Nanobody design against a bacterial YchJ-like protein

The surface this nanobody covers is a stretch of beta sheet with neighboring helices and loops, where aromatic and aliphatic side chains mix with acidic ones. It belongs to a bacterial YchJ-like middle NTF2-like domain-containing protein. All structures and binding outcomes here are computed, not measured.

Target sequence: MRCPCSSGLPYAECCGPVHDGARLAPTAEALMRSRYAAFALRRTDWLLASWDAATRPASIEPGDERWIGLEIEATEAGGPFDREGVVTFRASYVEDGERFVVHERSRFRRTDAWRYVDGVQLG

Starting nanobody: EVQLVESGGGLVQPGGSLTLSCAASGFTFSGNIMAWYRQAPGKKRELVAFITSGGRTDYMDSVKGRFTISRDNAKNSVYLQMNSLRAEDTAVYYCAAKSPLSGFSSWGQGTLVTVSS

Co-folded model of the target and the binder:
């Protein structure tokens, strides 16, 4: 299975090991890709586990969105030795046969592992 | 940046109607779930209705059949038609936008609806 995160790699060689706990995401971008893949696979367990405790919602209800692509546009810091990172991306999905795009700038923080903090929507 | 501006609130008698509007800017409106929340004095903010990008809607039980949410992607706007208003509907109403990928919402400043004799 090709990884839903649009990396071009097989899932088993990309986000799969991250979802299974065999590997930590090494960068903010890798965490972002793992979270996108979790949305596409409806892995709410990973979405909650990879969320900063201070900003985490009580629960996540998956919608009807069928995710069809992710484009990473930019990163700010978020490297293997950084403690903070920002990822700007566009994500595409289909609902009722119509295509939609989400454009976001998301913040990440690393303590023992990279976690999603929050973000803002872009135009 | 993201802006959500509500309008249309006011004083209305029980049984009356109001239409709330929310004008959005600064983000990709069509890709977002839009919602109305309300908060009465001393109460927690509660979800009233939402509408997905594809137009699917849902409502809290107490407003079903009385309220209708709609959106106009060409005008970057979302609406709440409120009919058969009751005193219990008195609250500040907030427009919210939520990305399907994130757990955060962007909020407006709110518009006050008062239902009173």
């Amino acid at each position: 299975m090709r990884c839903p995160c649009s990396s071009g790699l097989p899932y088993a060689e990309c986000c799969g090991p991250v979802h299974d706990g065999a590997r930590l995401a090494p960068t903010a971008e890798a965490l972002m890709r793992s979270r996108y893949a979790a949305f596409a696979l409806r892995r709410t367990d990973w979405l909650l586990a990879s969320w900063d405790a201070a900003t985490r919602p009580a629960s996540i209800e998956p919608g009807d969105e069928r995710w069809i692509g992710l484009e990473i546009e930019a990163t700010e810091a978020g490297g293997p030795f950084d403690r903070e990172g920002v990822v700007t991306f566009r994500a595409s999905y289909v609902e009722d046969g119509e295509r939609f795009v989400v454009h976001e700038r998301s913040r990440f923080r690393r303590t023992d592992a990279w976690r999603y903090v929050d973000g803002v929507q872009l135009g | 940046e993201v802006q959500l501006v509500e309008s249309g609130g006011g004083l209305v008698q029980p049984g009356g109607s109001l239409t709330l509007s929310c004008a959005a800017s600064g983000f990709t409106f069509s890709g977002n779930i839009m919602a109305w929340y309300r908060q009465a004095p001393g109460k927690k903010r509660e979800l009233v209705a939402f509408i997905t990008s594809g137009g699917r809607t849902d409502y809290m039980d107490s407003v079903k059949g009385r309220f209708t949410i709609s959106r106009d992607n060409a005008k970057n706007s979302v609406y709440l038609q409120m009919n058969s208003l009751r005193a219990e509907d008195t609250a500040v109403y907030y427009c919210a936008a939520k990305s399907p990928l994130s757990g955060f919402s962007s909020w407006g400043q709110g518009t006050l609806v008062t239902v009173s004799s």

Residues are numbered sequentially along each chain, not by an antibody scheme. Each design makes swaps in the binding loops (CDRs) of the parent sequence, meaning the best nanobody so far.

Q: Is G31S/S53P, in CDR1 and CDR2, predicted to help or hurt?

A: It hurts badly, leaving no reliable bound structure. In the parent sequence, the Gly31 backbone and Ser53 both hydrogen-bond to target Tyr93, and binder Ser53 rests against target Phe100. Proline removes a hydroxyl, and both swaps restrict the backbone, so either could be responsible.

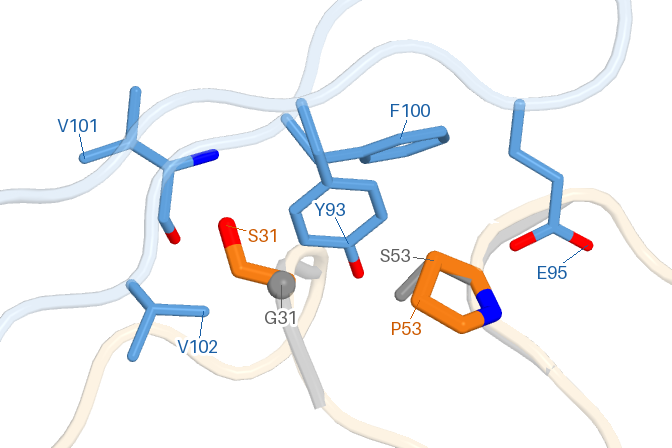
G31S/S53P is overlaid on the parent's pose, with old side chains gray, new ones orange, and target residues, including Tyr93 and Phe100, blue. Dashes in these pictures mark polar contacts in a single prediction; the discussion ignores those that don't recur across predictions.

Q: True or false: relative to the parent sequence, S102V in CDR3 would favor predicted binding.

A: False; it would strongly disfavor it. Binder Ser102 only grazes target Phe39, Trp51, Glu104 and Tyr116, yet with valine the nanobody cannot be placed with confidence. A purely nonpolar group may be unwelcome beside the target's glutamate.

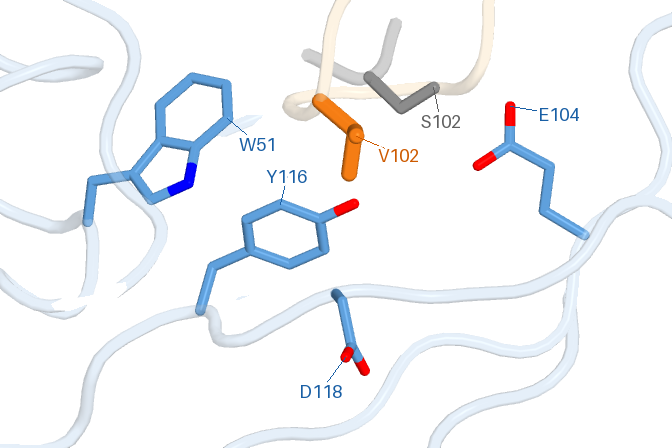
S102V is overlaid on the parent's pose near target Trp51, Glu104 and Tyr116.

Q: Does P100H/L101W in CDR3 bring about stronger modelled binding?

A: No, it weakens greatly, and no dependable complex emerges. Binder Pro100 normally nestles against target Glu65, Trp67, Tyr93 and Val102, and binder Leu101 among target Tyr36, Phe39, Trp67 and Phe89. Larger rings probably overfill this aromatic site, though neither swap is tested alone.

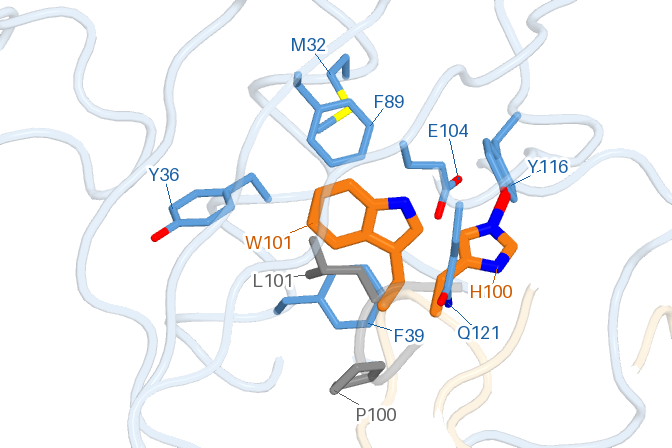
P100H/L101W is shown with target Tyr36, Phe39 and Phe89.

Q: If F27T/S102L were made, in CDR1 and CDR3, would predicted binding suffer?

A: Yes, severely, and the binding mode becomes uncertain. Binder Phe27 lies against target Gln121, and threonine offers less surface for that contact. Leucine at binder position 102 puts nonpolar bulk near target Glu104, possibly repeating valine's problem.

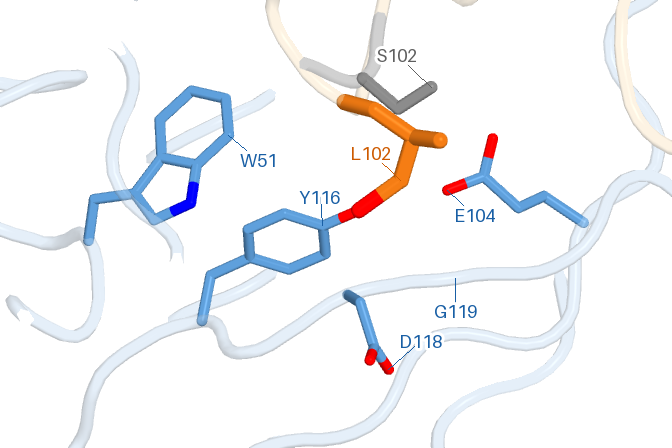
S102L appears beside target Trp51, Glu104 and Tyr116.

Q: Which better describes the CDR2 variant S53R/G54E: a stronger predicted binder than the parent sequence, or a weaker one?

A: A far weaker one, with no convincing fit. Binder Ser53 hydrogen-bonds to target Tyr93, and the backbone of binder Gly54 to target Glu95. Long side chains may distort this turn, and the new glutamate could repel the target's.

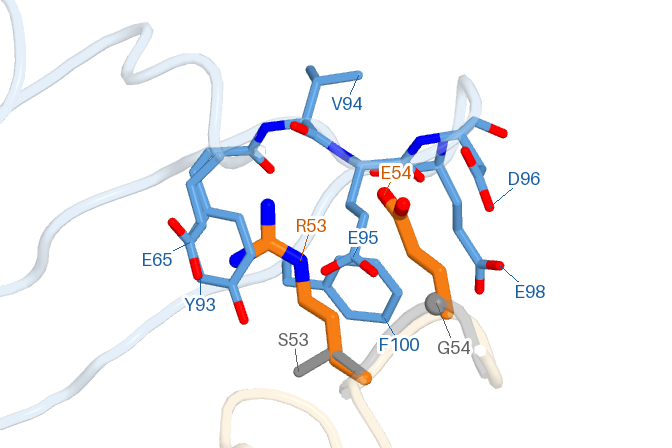
S53R/G54E is overlaid on the parent's pose near target Tyr93, Glu95 and Phe100.

Q: Is G26A/S99N, in CDR1 and CDR3, expected to help or hurt?

A: It hurts greatly, and the nanobody's placement becomes unreliable. Binder Gly26 brushes the target's tail, Gln121 to Gly123, while binder Ser99 hydrogen-bonds to target Glu104. Asparagine may be too long to preserve that bond, or alanine may constrain CDR1.

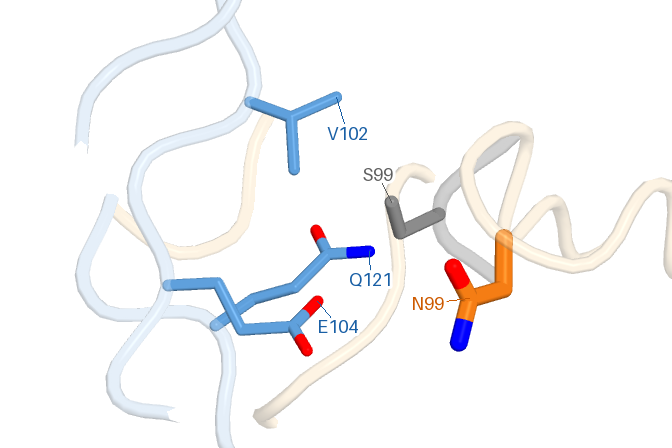
S99N is shown with target Val102, Glu104 and Gln121.

Q: True or false: S53I/G54K in CDR2 would favor computed binding.

A: False; it would heavily disfavor it, leaving no trustworthy complex. Lysine might seem suited to target Glu95, but binder Gly54 engages that residue through its backbone, perhaps in a shape that needs glycine. Isoleucine also lacks serine's hydroxyl for target Tyr93.

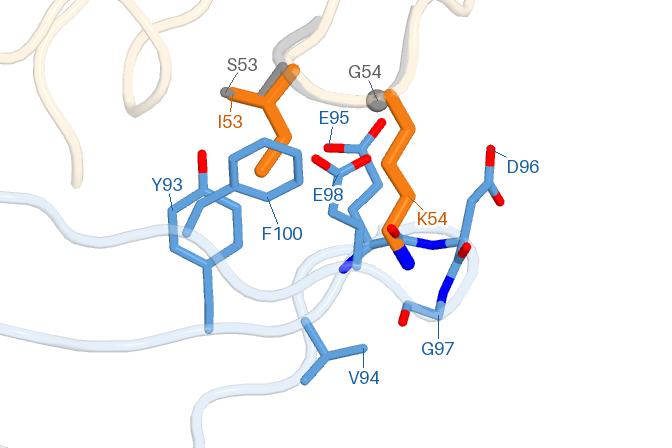
S53I/G54K is overlaid on the parent's pose near target Tyr93, Glu95 and Asp96.

Q: Does F104S in CDR3 bring about stronger predicted binding?

A: Yes, stronger binding is predicted, and F104S enters the parent sequence. Binder Phe104 presses against target Gly119, Val120 and Gln121, whereas serine only skims target Glu104, Gly119 and Gln121. These contacts do not explain the gain; possibly the ring is too bulky for the loop to settle comfortably.

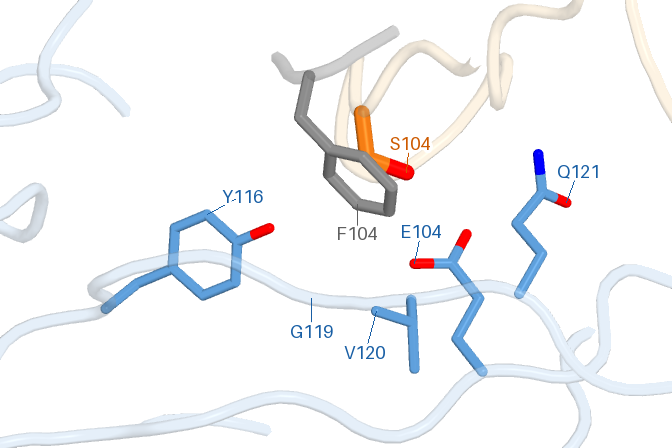
F104S appears beside target Gly119, Val120 and Gln121.

Q: If T28W were made in CDR1, would modelled binding suffer?

A: Yes, greatly, with no clear bound arrangement remaining. Binder Thr28 hydrogen-bonds to the backbone of target Leu122 through both its own backbone and its side chain. Tryptophan removes the hydroxyl and probably crowds this close pairing.

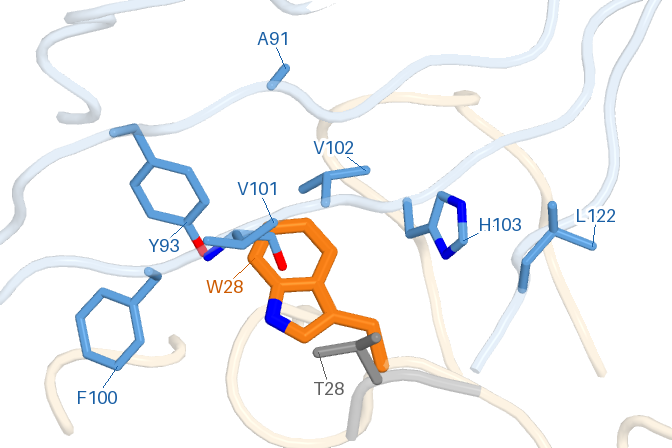
T28W is overlaid on the parent's pose near target Val101, His103 and Leu122.

Q: Is the CDR2 variant S53I/G54R better described as a stronger or a weaker predicted binder?

A: A much weaker one, whose position on the target is uncertain. The hydrogen bonds from binder Ser53 and Gly54 to target Tyr93 and Glu95 are again at stake. Arginine, like lysine, fails alongside isoleucine, suggesting that positive charge cannot make up for disturbing the turn.

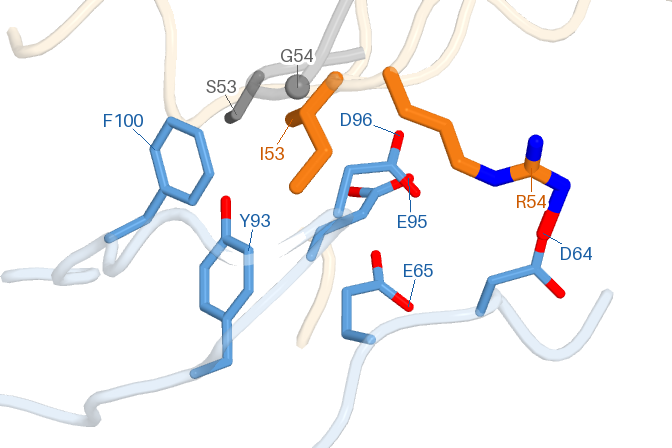
S53I/G54R is shown with target Tyr93, Glu95 and Phe100.

Q: Is the CDR3 variant S99H expected to bind more tightly than the parent sequence?

A: No; predicted binding is far weaker, without a credible complex. This swap isolates binder Ser99, a hydrogen-bond partner of target Glu104. Histidine can form such bonds too, as can the asparagine tried earlier, so serine's small size probably matters.

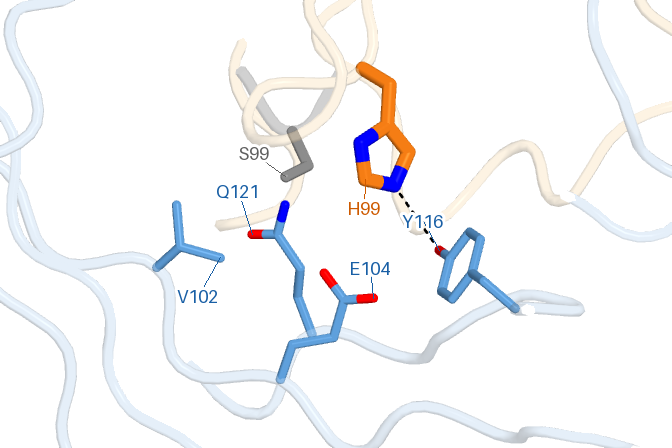
S99H appears beside target Val102, Glu104 and Tyr116.

Q: Does the CDR3 variant G103Y/S104T bind more tightly in the prediction?

A: Yes, and both swaps join the parent sequence. Binder Gly103 has no consistent contact, but tyrosine lies against target Trp51 and Ile60 and hydrogen-bonds to the backbone of target Glu61. Where serine only skimmed, binder Thr104 hydrogen-bonds to target Tyr116 and touches target Val120 and Gln121. Both newcomers combine nonpolar surface with a hydroxyl, and either could drive the gain.

Elsewhere, binder Gly26 gains a backbone hydrogen bond with target Gly123, and binder Ser53 settles against target Tyr93. The side chain of binder Thr28 switches from the backbone of target Leu122 to that of target Val101.

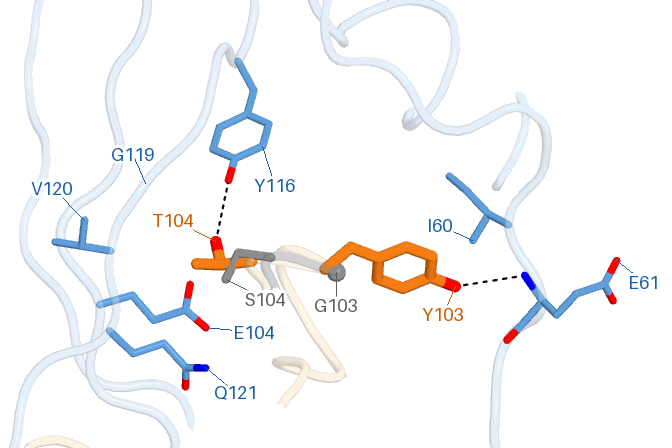
G103Y/S104T is shown with target Ile60, Glu61, Tyr116 and Val120.

Q: Is S53H/R56N in CDR2 predicted to help or hurt?

A: It hurts severely, and the complex is no longer well defined. Binder Arg56 forms a salt bridge with target Asp64, which neutral asparagine cannot replace. Histidine may also crowd target Tyr93 and Phe100, where binder Ser53 fits closely.

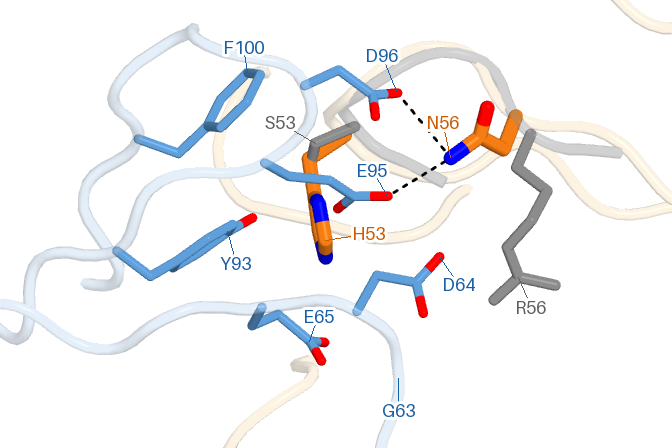
S53H/R56N appears beside target Asp64, Tyr93 and Phe100.

Q: True or false: S30F/T52N, in CDR1 and CDR2, would favor modelled binding.

A: False; it would sharply disfavor it, leaving the bound geometry in doubt. Binder Ser30 lightly touches target Phe100, and binder Thr52 hydrogen-bonds to target Glu95. The added ring may lack room, or asparagine may misalign that bond.

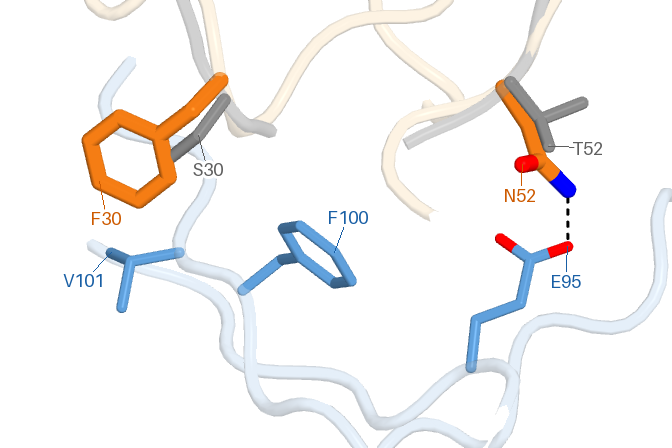
S30F/T52N is shown with target Glu95, Phe100 and Val101.

Q: Does Y103R/T104F in CDR3 bring about stronger computed binding?

A: No, it weakens. Binder Arg103 trades tyrosine's contacts with target Trp51, Ile60 and Glu61 for a hydrogen bond to the backbone of target Thr55. Binder Phe104 loses threonine's bond to target Tyr116 and finds no steady partner. Hydrogen bonds from binder Gly26, Thr28 and Gly54 also vanish. The swaps are not separated here, but the earlier F104S result suggests that phenylalanine contributes.

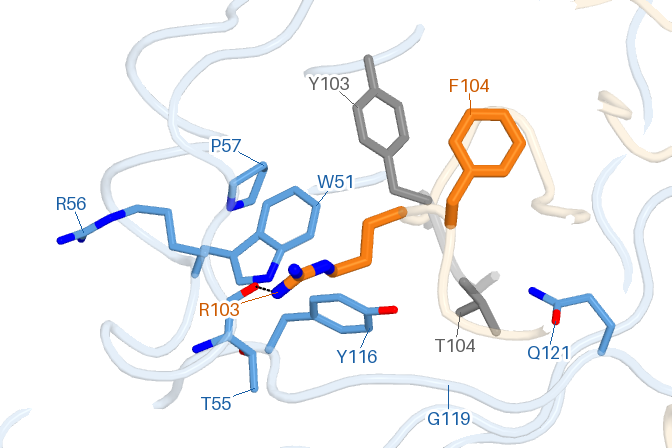
Y103R/T104F appears beside target Trp51, Thr55 and Tyr116.

Q: If N32Y/S102T were made, in CDR1 and CDR3, would predicted binding suffer?

A: No, it would improve, and both swaps are carried forward. Binder Asn32 hydrogen-bonds to target Gln121; tyrosine instead spreads across target Val102, Glu104 and Gln121, hydrogen-bonding to that glutamate and the backbone of target His103. Binder Thr102 keeps the bond that serine now makes to target Glu104 and adds contact with target Tyr116. Threonine resembles valine in shape, so their contrasting results suggest that the hydroxyl matters, although the parent sequences differ and neither swap here is isolated.

Target Gln121 also gains contact with binder Val2 and hydrogen bonds to the backbones of binder Ala97 and Thr104. Packing is lost between binder Thr104 and that glutamine, and between binder Ser53 and target Tyr93.

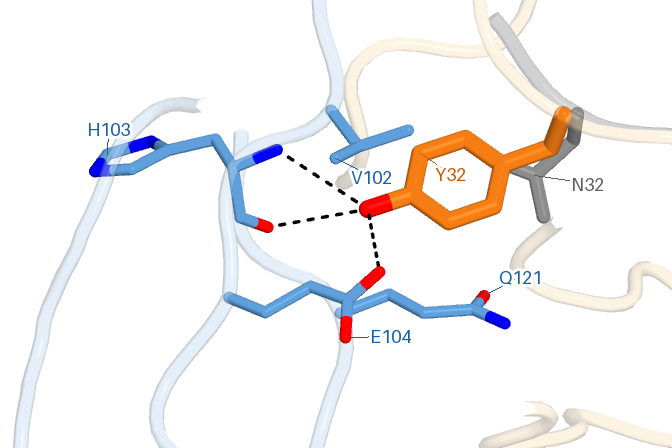
N32Y is shown with target Val102, His103, Glu104 and Gln121.

Q: Which better describes T52I/P100H, in CDR2 and CDR3: a stronger predicted binder or a weaker one?

A: A far weaker one. Binder Ile52 touches target Glu95 without threonine's hydrogen bond, probably a poor exchange beside a charged group. Binder His100 retains proline's contacts with target Glu65, Trp67 and Tyr93 but loses target Val102. Hydrogen bonds from binder Thr28 to target Val101 and binder Thr104 to target Gln121 also disappear.

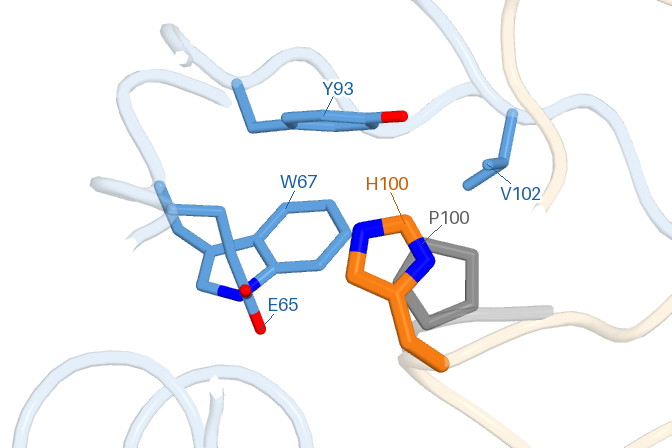
P100H appears beside target Glu65, Trp67, Tyr93 and Val102.

The best design overall carries N32Y/S102T/G103Y/F104T. It is predicted to bind far better than the starting nanobody, with a confidently modelled interface.

Final sequence: EVQLVESGGGLVQPGGSLTLSCAASGFTFSGYIMAWYRQAPGKKRELVAFITSGGRTDYMDSVKGRFTISRDNAKNSVYLQMNSLRAEDTAVYYCAAKSPLTYTSSWGQGTLVTVSS

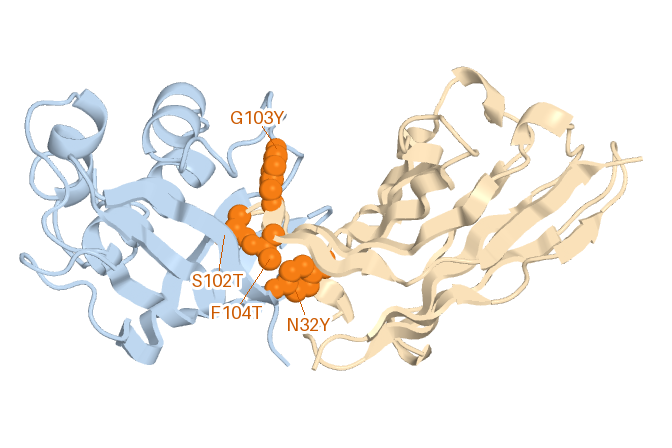
The final complex shows the target in pale blue and the binder in pale orange, with side chains changed from the start as orange spheres.

Against this target, the predictions favor a CDR3 with compact nonpolar Pro100 and Leu101 in the aromatic site, flanked by small hydroxyl residues at binder positions 99 and 102 for target Glu104. They favor tyrosines at binder positions 32, across the sheet, and 103, against target Trp51 and Ile60, plus threonine at binder position 104 for target Tyr116, though each arrives in a paired swap. Binder Phe27 and Thr28 hold the target's tail, while binder Thr52, Ser53 and Gly54 form a compact hydrogen-bonding turn at target Tyr93 and Glu95, and binder Arg56 supplies positive charge for target Asp64.

On the binder, the predictions argue against bulk at 28, 99 and 104 and purely nonpolar side chains at 102. On the looser evidence of paired swaps, they also discourage enlarging 53, 54, 100 or 101, or giving up the hydroxyl at 52.